The target is the rRNA large subunit m3Psi methyltransferase RlmH from Acidobacteriaceae.

Target sequence: MNRQAGRTPAYAILLDSRGKEYSSEEFAGQIGRLRDEGTQRLVLAVGPADGWSPEARQRADLLLSLGRMTLPHQLARVVLAEQVYRAFTILAGHPYHSGH

Starting nanobody, numbered sequentially along the chain: QVQLQESGGGLVQAGGSLRLSCAASGRITDDDTMGWFRQAPGKEREFVATVNLQTGKIVYADFVKGRFTLSRDNAKNMVYLQMNSLKPEDTAVYYCGASQGIGGLYNANRYDYWGQGTQVTVSS

Computed backbone of the complex, before any changes:
Amino acid sequence: MNRQAGRTPAYAILLDSRGKEYSSEEFAGQIGRLRDEGTQRLVLAVGPADGWSPEARQRADLLLSLGRMTLPHQLARVVLAEQVYRAFTILAGHPYHSGH
Amino acid sequence: QVQLQESGGGLVQAGGSLRLSCAASGRITDDDTMGWFRQAPGKEREFVATVNLQTGKIVYADFVKGRFTLSRDNAKNMVYLQMNSLKPEDTAVYYCGASQGIGGLYNANRYDYWGQGTQVTVSS
């Protein structure tokens, strides 16, 4: 099947408290699926202090939650970055995940 | 598992309109995707339009150019494809598909469930 002609859109993941929660293994599985289908760009964004607009949420490919607790934006970015790194270590079989 | 049933196909003259419907039964979750693909004889299934069930994001293939509009009725697990300004090139079997999990919006290989298809024929 042909992709949408003209450009490969970014896969946009927005951090949202109402978003989908995953275990680290489940998240790695989803990242692996995107990689395997040839996703060229993955954008992960931490939202403004007041949350995402309805329009921004509608443009997203996934609304992701890191849990029900509130995190400051800078810490949320660090946690998100760590979980992305962890996902790749799981996909690669690196023992980082097993070390906690 | 998911079962999909398309309806609304038929014969129409160029410039005309049809509305396709896809009824989904079974387990559909909020991280699933539903979409329309089409297949002309001797060709591979071609992406037409898709909707992300979590976010409501809709994506159309470039050839659609505003002629088709995808909509949904969440209460009934129904997805619709309004097809206007139809051209002979739109003649194909139209399939409704569902993909469990994220990704796969444009790639038919990522869709886990398919309906049997509905024929759309556009005469010149």

All structures here are computed, and every call on whether a change helps, hurts or preserves binding is a prediction rather than a measurement.

The first mutant, L105D/Y106D, puts neighboring acids into the nanobody's CDR3. L105 has no steady contact with the target, and Y106 only grazes the target's R3. The pair is predicted to be severely damaging, and no reliable bound arrangement emerges. Such sparse contacts do not explain the loss. The hydrophobic side chains may support the loop's shape, or the added negative charge may be unwelcome.

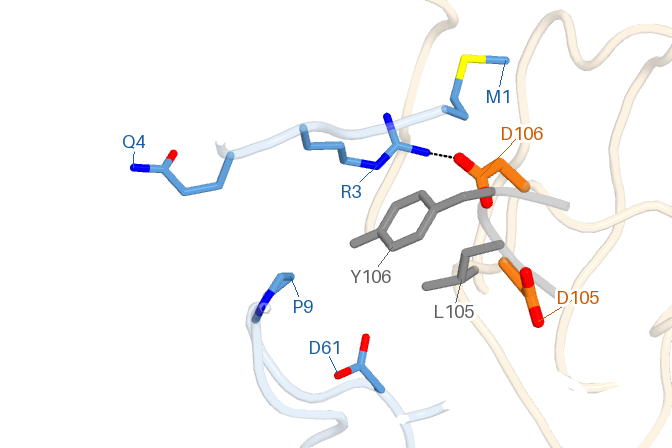
L105D/Y106D near the target's M1, R3, Q4, P9 and D61, with old side chains in gray, new ones in orange and target residues in blue. Throughout, dashed lines are the polar contacts of just the one model drawn; the text follows the consensus of the predictions, so the two can differ.

R110D reverses a charge in CDR3, where R110 lies against the target's R33 despite both being positive. Predicted affinity is much lower, and the mutant cannot be placed on the target with confidence. An acid might seem a natural partner for R33, but the target's D36 and E37 are also nearby and could repel it.

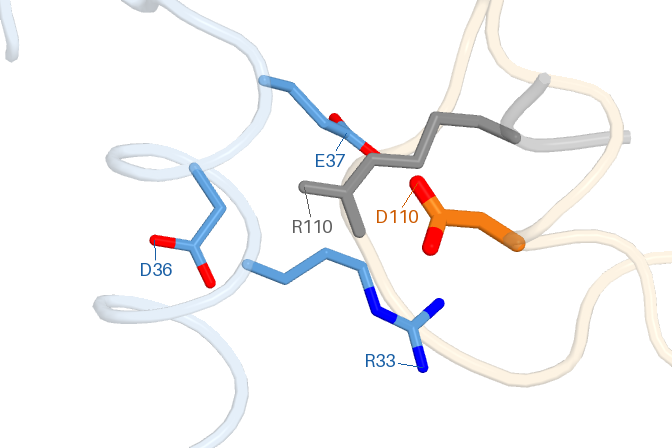
R110D with the target's R33, D36 and E37.

G56F/A108H enlarges two small binder residues. G56 in CDR2 brushes the target's Q58, while A108 in CDR3 makes no lasting contact. The combination is predicted to be tolerated, with no real gain, so the baseline remains the starting design. F56 still only brushes Q58 and H108 finds no partner, although the binder's T55 now rests against the target's L62. Both positions seem to have spare room.

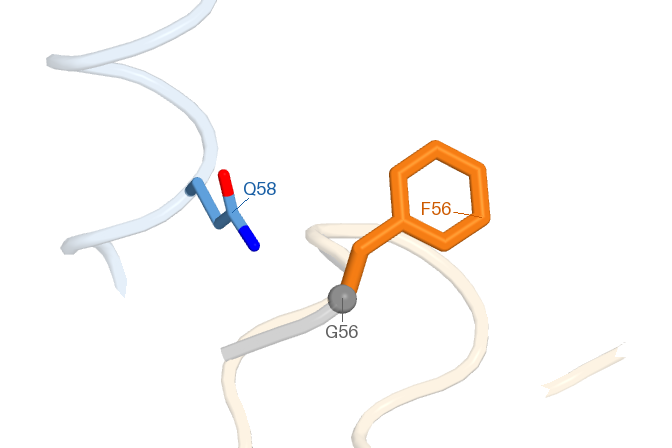
G56F beside the target's Q58.

In S99Y/G103I, both replacements fall in CDR3. S99 has no steady partner, and G103 lightly touches the target's Y11, R33, L34 and E37. This mutant is predicted to bind more weakly. Y99 hydrogen-bonds to R33 and I103 packs against R33 and L34, but the binder's I102 loses its backbone hydrogen bond to the target's Q30, and R110 no longer lies against R33. The added bulk probably makes its contacts at the expense of existing ones.

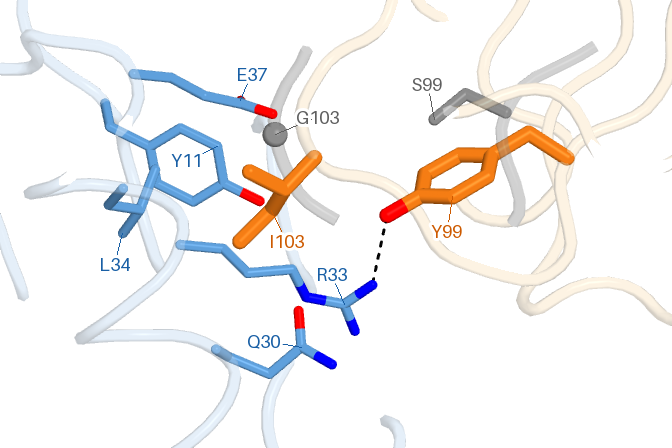
S99Y/G103I among the target's Y11, Q30, R33, L34 and E37.

I102L alters a well-connected CDR3 residue. I102 nestles among the target's Y11, Q30, L34 and L62, and its backbone hydrogen-bonds to Q30 and R33. The replacement is predicted to strengthen binding and becomes the baseline. L102 keeps the same partners, so the contacts alone do not explain the gain. Leucine branches farther from the backbone than isoleucine and may fit this largely hydrophobic patch with less strain.

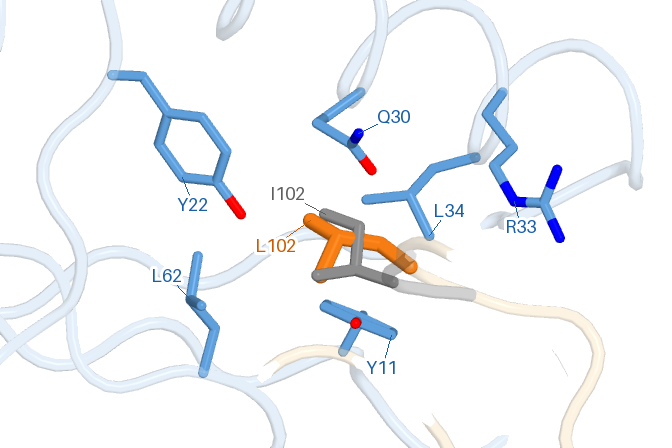
I102L with the target's Y11, Y22, Q30, R33, L34 and L62.

G101F adds an aromatic ring next door, where the binder's G101 skims the target's Q30 and R33. It is expected to hurt. F101 packs on R33, and the binder's D31 gains contact with the target's K20. However, the backbone hydrogen bonds from the binder's Q100 and L102 to R33 disappear, as does the packing of L102 on the target's L34. In this setting, the ring seems to unseat its neighbors.

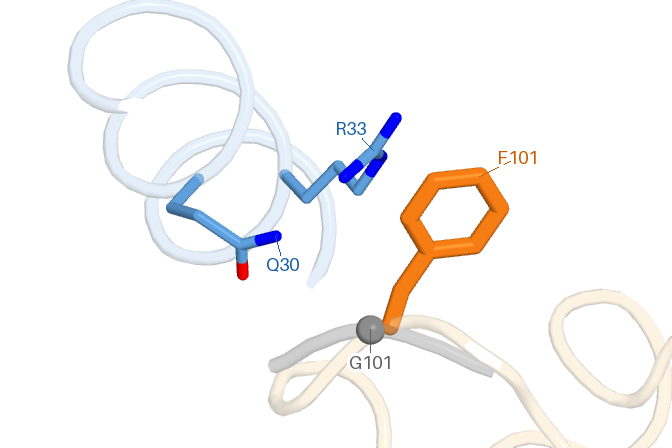
G101F beside the target's Q30 and R33.

D30N/G101H neutralizes D30 in CDR1, which is in marginal contact with the target's K20, and places histidine at binder position 101, by the target's Q30 and R33. Binding is predicted to weaken sharply, and the model settles on no dependable complex. Losing an acid near K20 could matter, as could disturbing CDR3, but the effects cannot be separated.

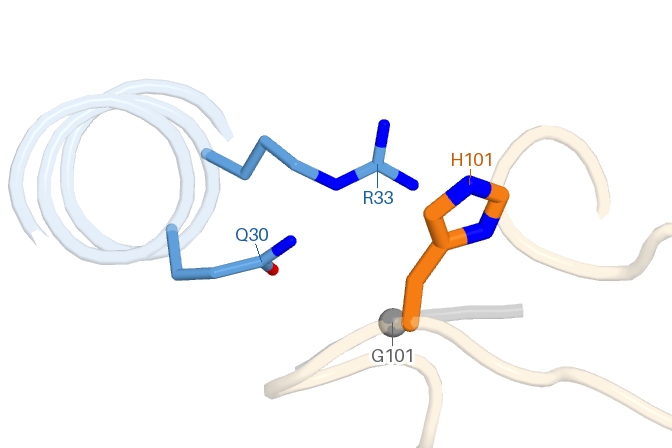
G101H with the target's Q30 and R33.

G101E/R110Y makes CDR3 more negative. G101 again just touches the target's Q30 and R33, while R110, still close to R33, packs on the target's E37 and forms a salt bridge with it in this baseline. Predicted affinity is far lower, with no trustworthy binding geometry. Glutamate may suit position 101 poorly, or the salt bridge may be missed here. The pair gives no verdict on either replacement alone.

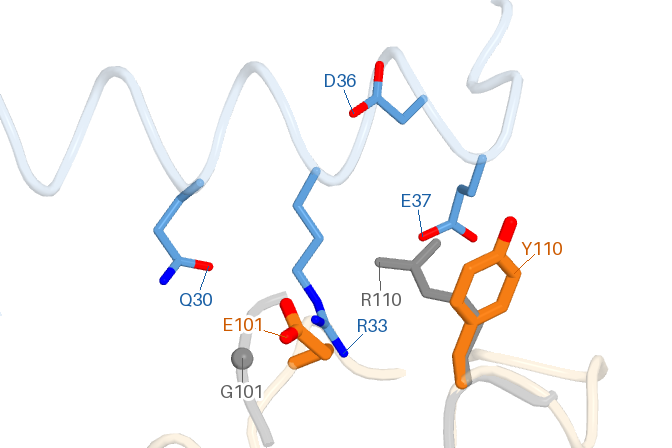
G101E/R110Y laid onto the baseline's pose, with the target's Q30, R33, D36 and E37.

V59G/G103W removes one side chain and adds another. V59 in CDR2 grazes the target's N2, and G103 in CDR3 grazes its Y11, L34 and E37. The mutant is predicted to bind far more weakly. The nanobody shifts on the target, with G59 out of steady contact and W103 packing against and hydrogen-bonding to the target's D61. Despite some new contacts elsewhere, the binder's L102 loses its backbone bonds to the target's Q30 and R33 and its packing on L62. As with isoleucine, bulk at 103 may dislodge the loop, though V59G could contribute.

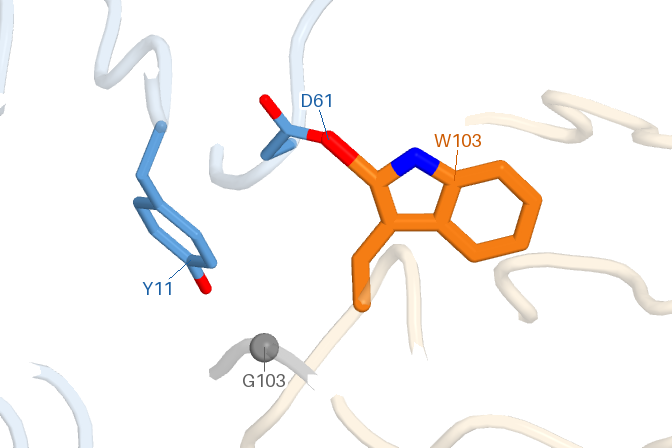
G103W with the target's Y11 and D61, the old binder laid onto the new pose.

L102Q/R110K changes two contacting residues in CDR3. L102 sits among the target's Y11, Q30, L34 and L62, and R110 pairs with its E37. Together the replacements are expected to hurt badly, and no convincing complex is found. Lysine keeps the positive charge, so suspicion falls more on placing a polar amide in a hydrophobic patch, although neither change is tested alone.

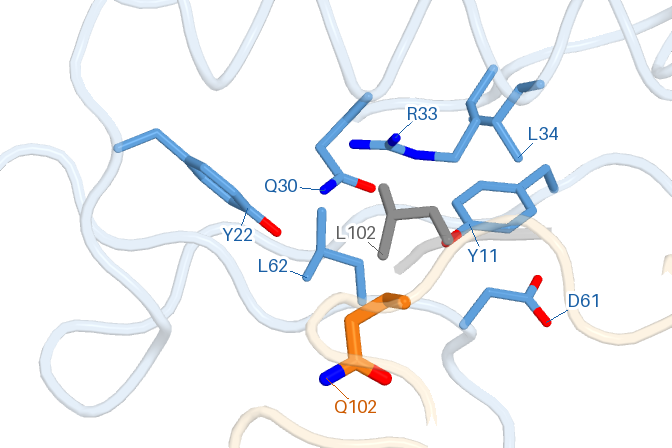
L102Q with the target's Y11, Y22, Q30, R33, L34, D61 and L62.

N52S/Q54D turns to CDR2. N52 hydrogen-bonds to the backbone of the target's D61, and Q54 both hydrogen-bonds to the backbone of the target's L63 and packs against that residue. A large drop in affinity is predicted, and the binder's position becomes uncertain. Backbone partners offer little flexibility, so the shorter side chains may fail to reach them. D54 also brings negative charge toward D61.

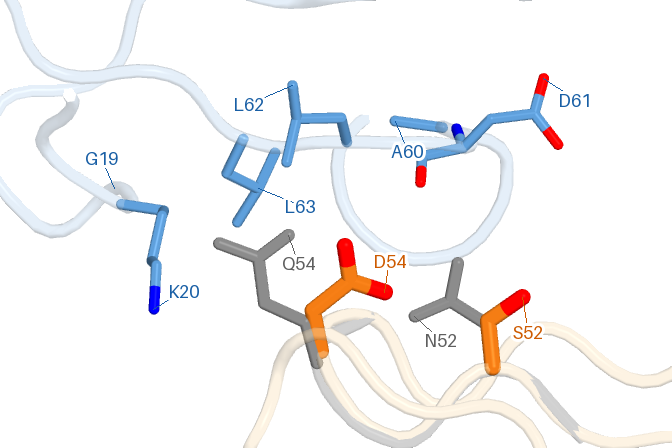
N52S/Q54D laid onto the baseline's pose, with the target's K20, A60, D61, L62 and L63.

T55R/R110N touches both CDR2 and CDR3. T55 rests on the target's A60 and hydrogen-bonds to its backbone, while R110 makes the salt bridge to the target's E37. This pair is predicted to be highly damaging, leaving no credible docked structure. Arginine is probably too long for threonine's close fit, and it adds positive charge near the target's R57 and R59. The shorter N110 may also lose touch with E37.

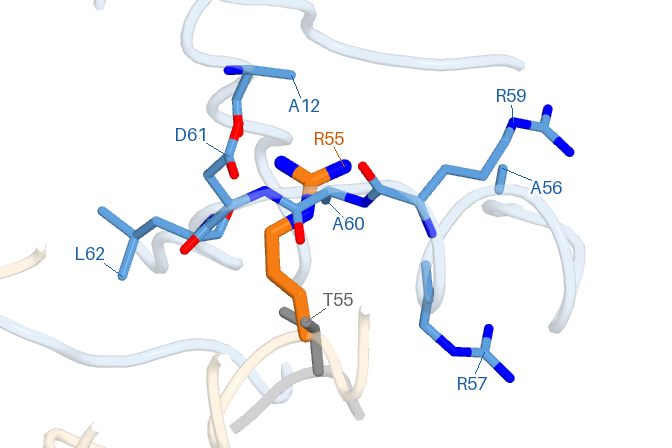
T55R laid onto the baseline's pose, with the target's R57, R59, A60, D61 and L62.

S99R/G101F revisits two CDR3 positions. In the baseline, S99 hydrogen-bonds to the target's R33, and G101 lightly touches Q30 and R33. The mutant is predicted to bind more tightly, and both replacements join I102L in the baseline. R99 forms a salt bridge with the target's E37, despite lying near the positive R33, and F101 now packs across Q30, R33 and L34. The binder's L102 gives up its contacts with Q30 and its packing on the target's Y11, making a backbone hydrogen bond to Y11 instead. D31 also settles against the target's K20. Since G101F alone was predicted to hurt on the same baseline, its effect depends on position 99. R99 may hold the loop so that the ring can seat properly, though S99R is never tested alone.

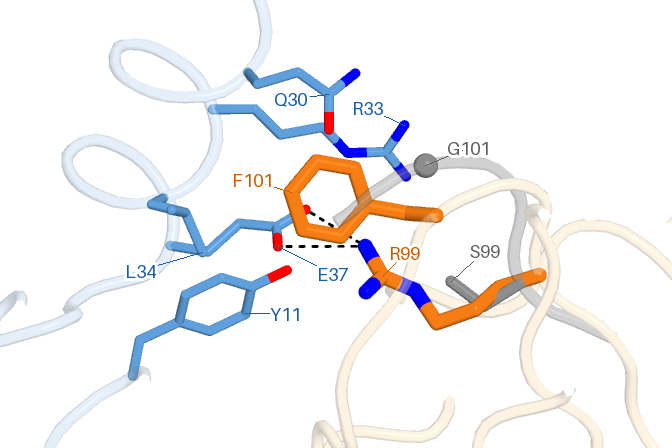
S99R/G101F with the target's Y11, Q30, R33, L34 and E37.

G104R/R110Y acts farther along CDR3, where G104 now has no steady contact and R110 packs on the target's E37 without a salt bridge. Predicted affinity is lower. Yet R104 hydrogen-bonds to the backbone of the target's P9 and A10, packs on P9 and forms a salt bridge with D61, while Y110 keeps the packing on E37. These contacts do not account for the decline. One possibility is that the loop needs glycine's flexibility at 104.

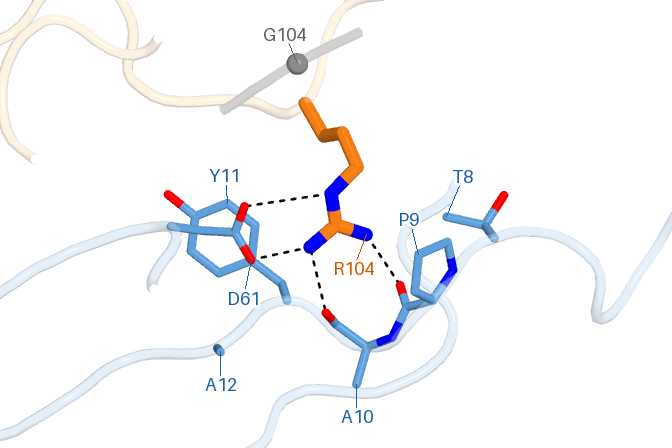
G104R with the target's T8, P9, A10, Y11, A12 and D61.

D31Y replaces the CDR1 aspartate that lies against the target's K20 and forms a salt bridge with it. The change is predicted to weaken binding greatly, and no well-defined complex remains. As a lone replacement, it points directly to position 31. Tyrosine is larger and uncharged, so it probably forfeits the attraction to K20 and may crowd the site too.

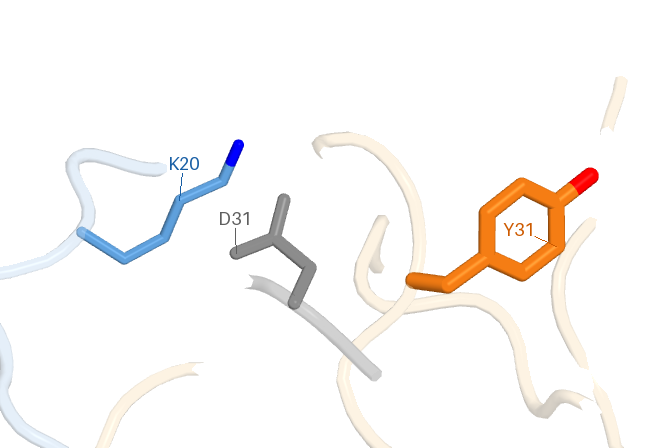
D31Y beside the target's K20.

N109K adds a positive charge at a CDR3 position with no steady target contact. Predicted binding is essentially unchanged, and the baseline is kept. K109 finds no partner either, suggesting that this side chain lies outside the interface.

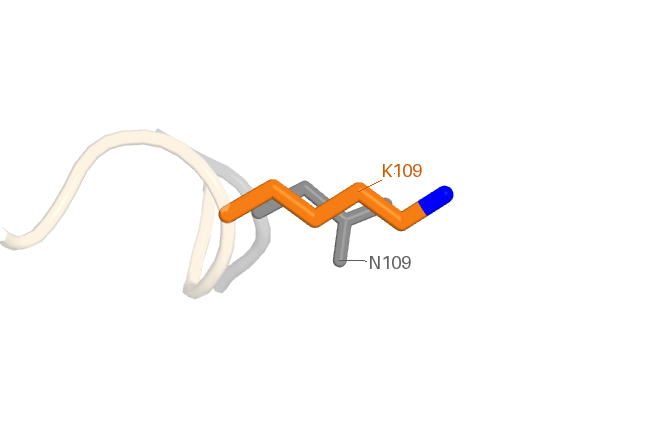
N109K, with no target residue close enough to be drawn.

F101M swaps the binder's ring, which covers the target's Q30, R33 and L34, for a flexible hydrophobic chain. Predicted affinity falls steeply. M101 packs only on R33. The binder's L102 trades its backbone bond to the target's Y11 for packing, and T55 loses contact with the target's L63, while R110 regains its salt bridge to E37. With R99 present, the broad, rigid face of phenylalanine appears to matter more than hydrophobicity alone.

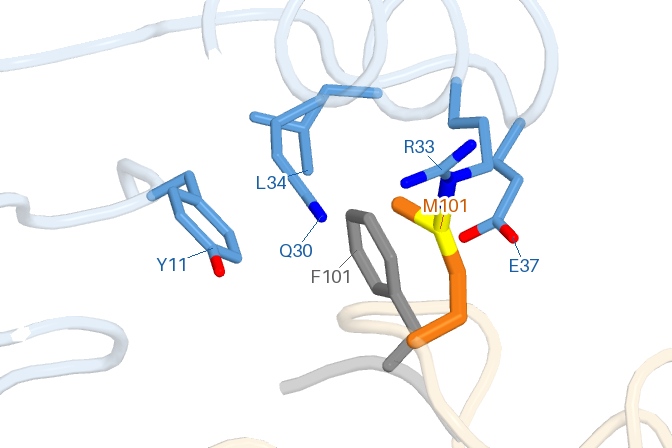
F101M with the target's Y11, Q30, R33, L34 and E37.

T55K/L102W enlarges a residue in each of CDR2 and CDR3. T55 hydrogen-bonds to the backbone of the target's A60 and packs on A60 and L63, and the backbone of L102 bonds to the target's Y11. The pair is expected to hurt considerably, with no reliable placement on the target. Lysine may share arginine's difficulties at 55, and tryptophan may be too large for 102. Either could be responsible.

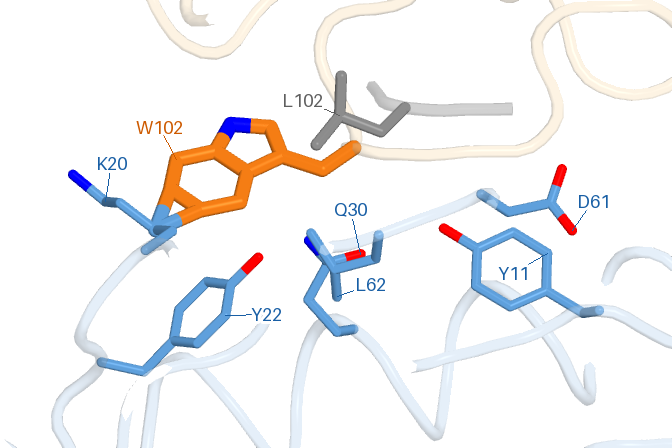
L102W with the target's Y11, K20, Y22, Q30, D61 and L62.

L105S/R110Y changes two CDR3 residues that both pack on the target's E37 in this baseline. The combination is predicted to be advantageous and is carried forward. S105 makes no steady contact, while Y110 stays against E37 and adds a hydrogen bond, involving backbone, with the target's R33. With R99 already pairing with E37, a neutral ring at 110 may preserve packing while easing the build-up of positive charge near R33. R110Y also appeared in mutants predicted to be weaker, however, so the gain can only be assigned to the pair.

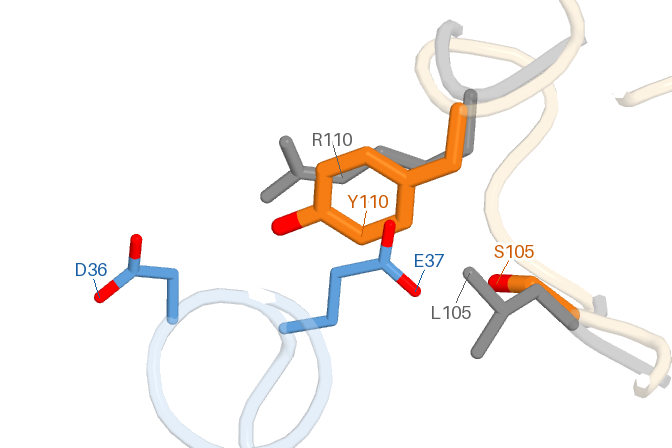
L105S/R110Y with the target's D36 and E37.

The best design overall carries S99R/G101F/I102L/L105S/R110Y. It is predicted to bind far more tightly than the starting nanobody, and its interface is modelled with confidence.

Final sequence: QVQLQESGGGLVQAGGSLRLSCAASGRITDDDTMGWFRQAPGKEREFVATVNLQTGKIVYADFVKGRFTLSRDNAKNMVYLQMNSLKPEDTAVYYCGARQFLGGSYNANYYDYWGQGTQVTVSS

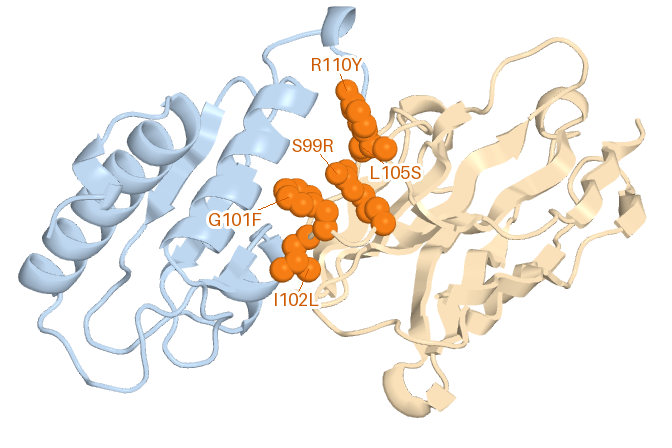
The whole final complex, with the target in pale blue, the binder in pale orange and side chains that differ from the start as orange spheres.

On the target's helix bearing Q30, R33, L34 and E37, the predictions favor a binder with arginine at 99 to pair with E37, together with phenylalanine at 101 to cover Q30, R33, L34 and nearby Y11. They prefer leucine to isoleucine at 102, whose backbone ends up bonding to Y11, and favor tyrosine at 110 against E37 when it comes with serine at 105.

Elsewhere they favor keeping what the nanobody already has. D31 supplies an acid for the target's K20. The binder's N52, Q54 and T55 offer neutral polar side chains to the backbone of the target's D61, L63 and A60, and its K57 rests on R59 and pairs with D61. Binder positions 56, 108 and 109 accept the replacements tried, with no predicted benefit.

The predictions disfavor aspartate at 110, tyrosine at 31, methionine at 101 and phenylalanine there without R99. With less certainty, because these changes came in pairs, they also disfavor bulk at 103 or 104, polar residues at 101, glutamine or tryptophan at 102, acids at 105 and 106, shorter side chains at 52 and 54, and long positive ones at 55. New contacts alone are no guarantee of higher predicted affinity on this target, especially when they displace the existing hold of CDR3.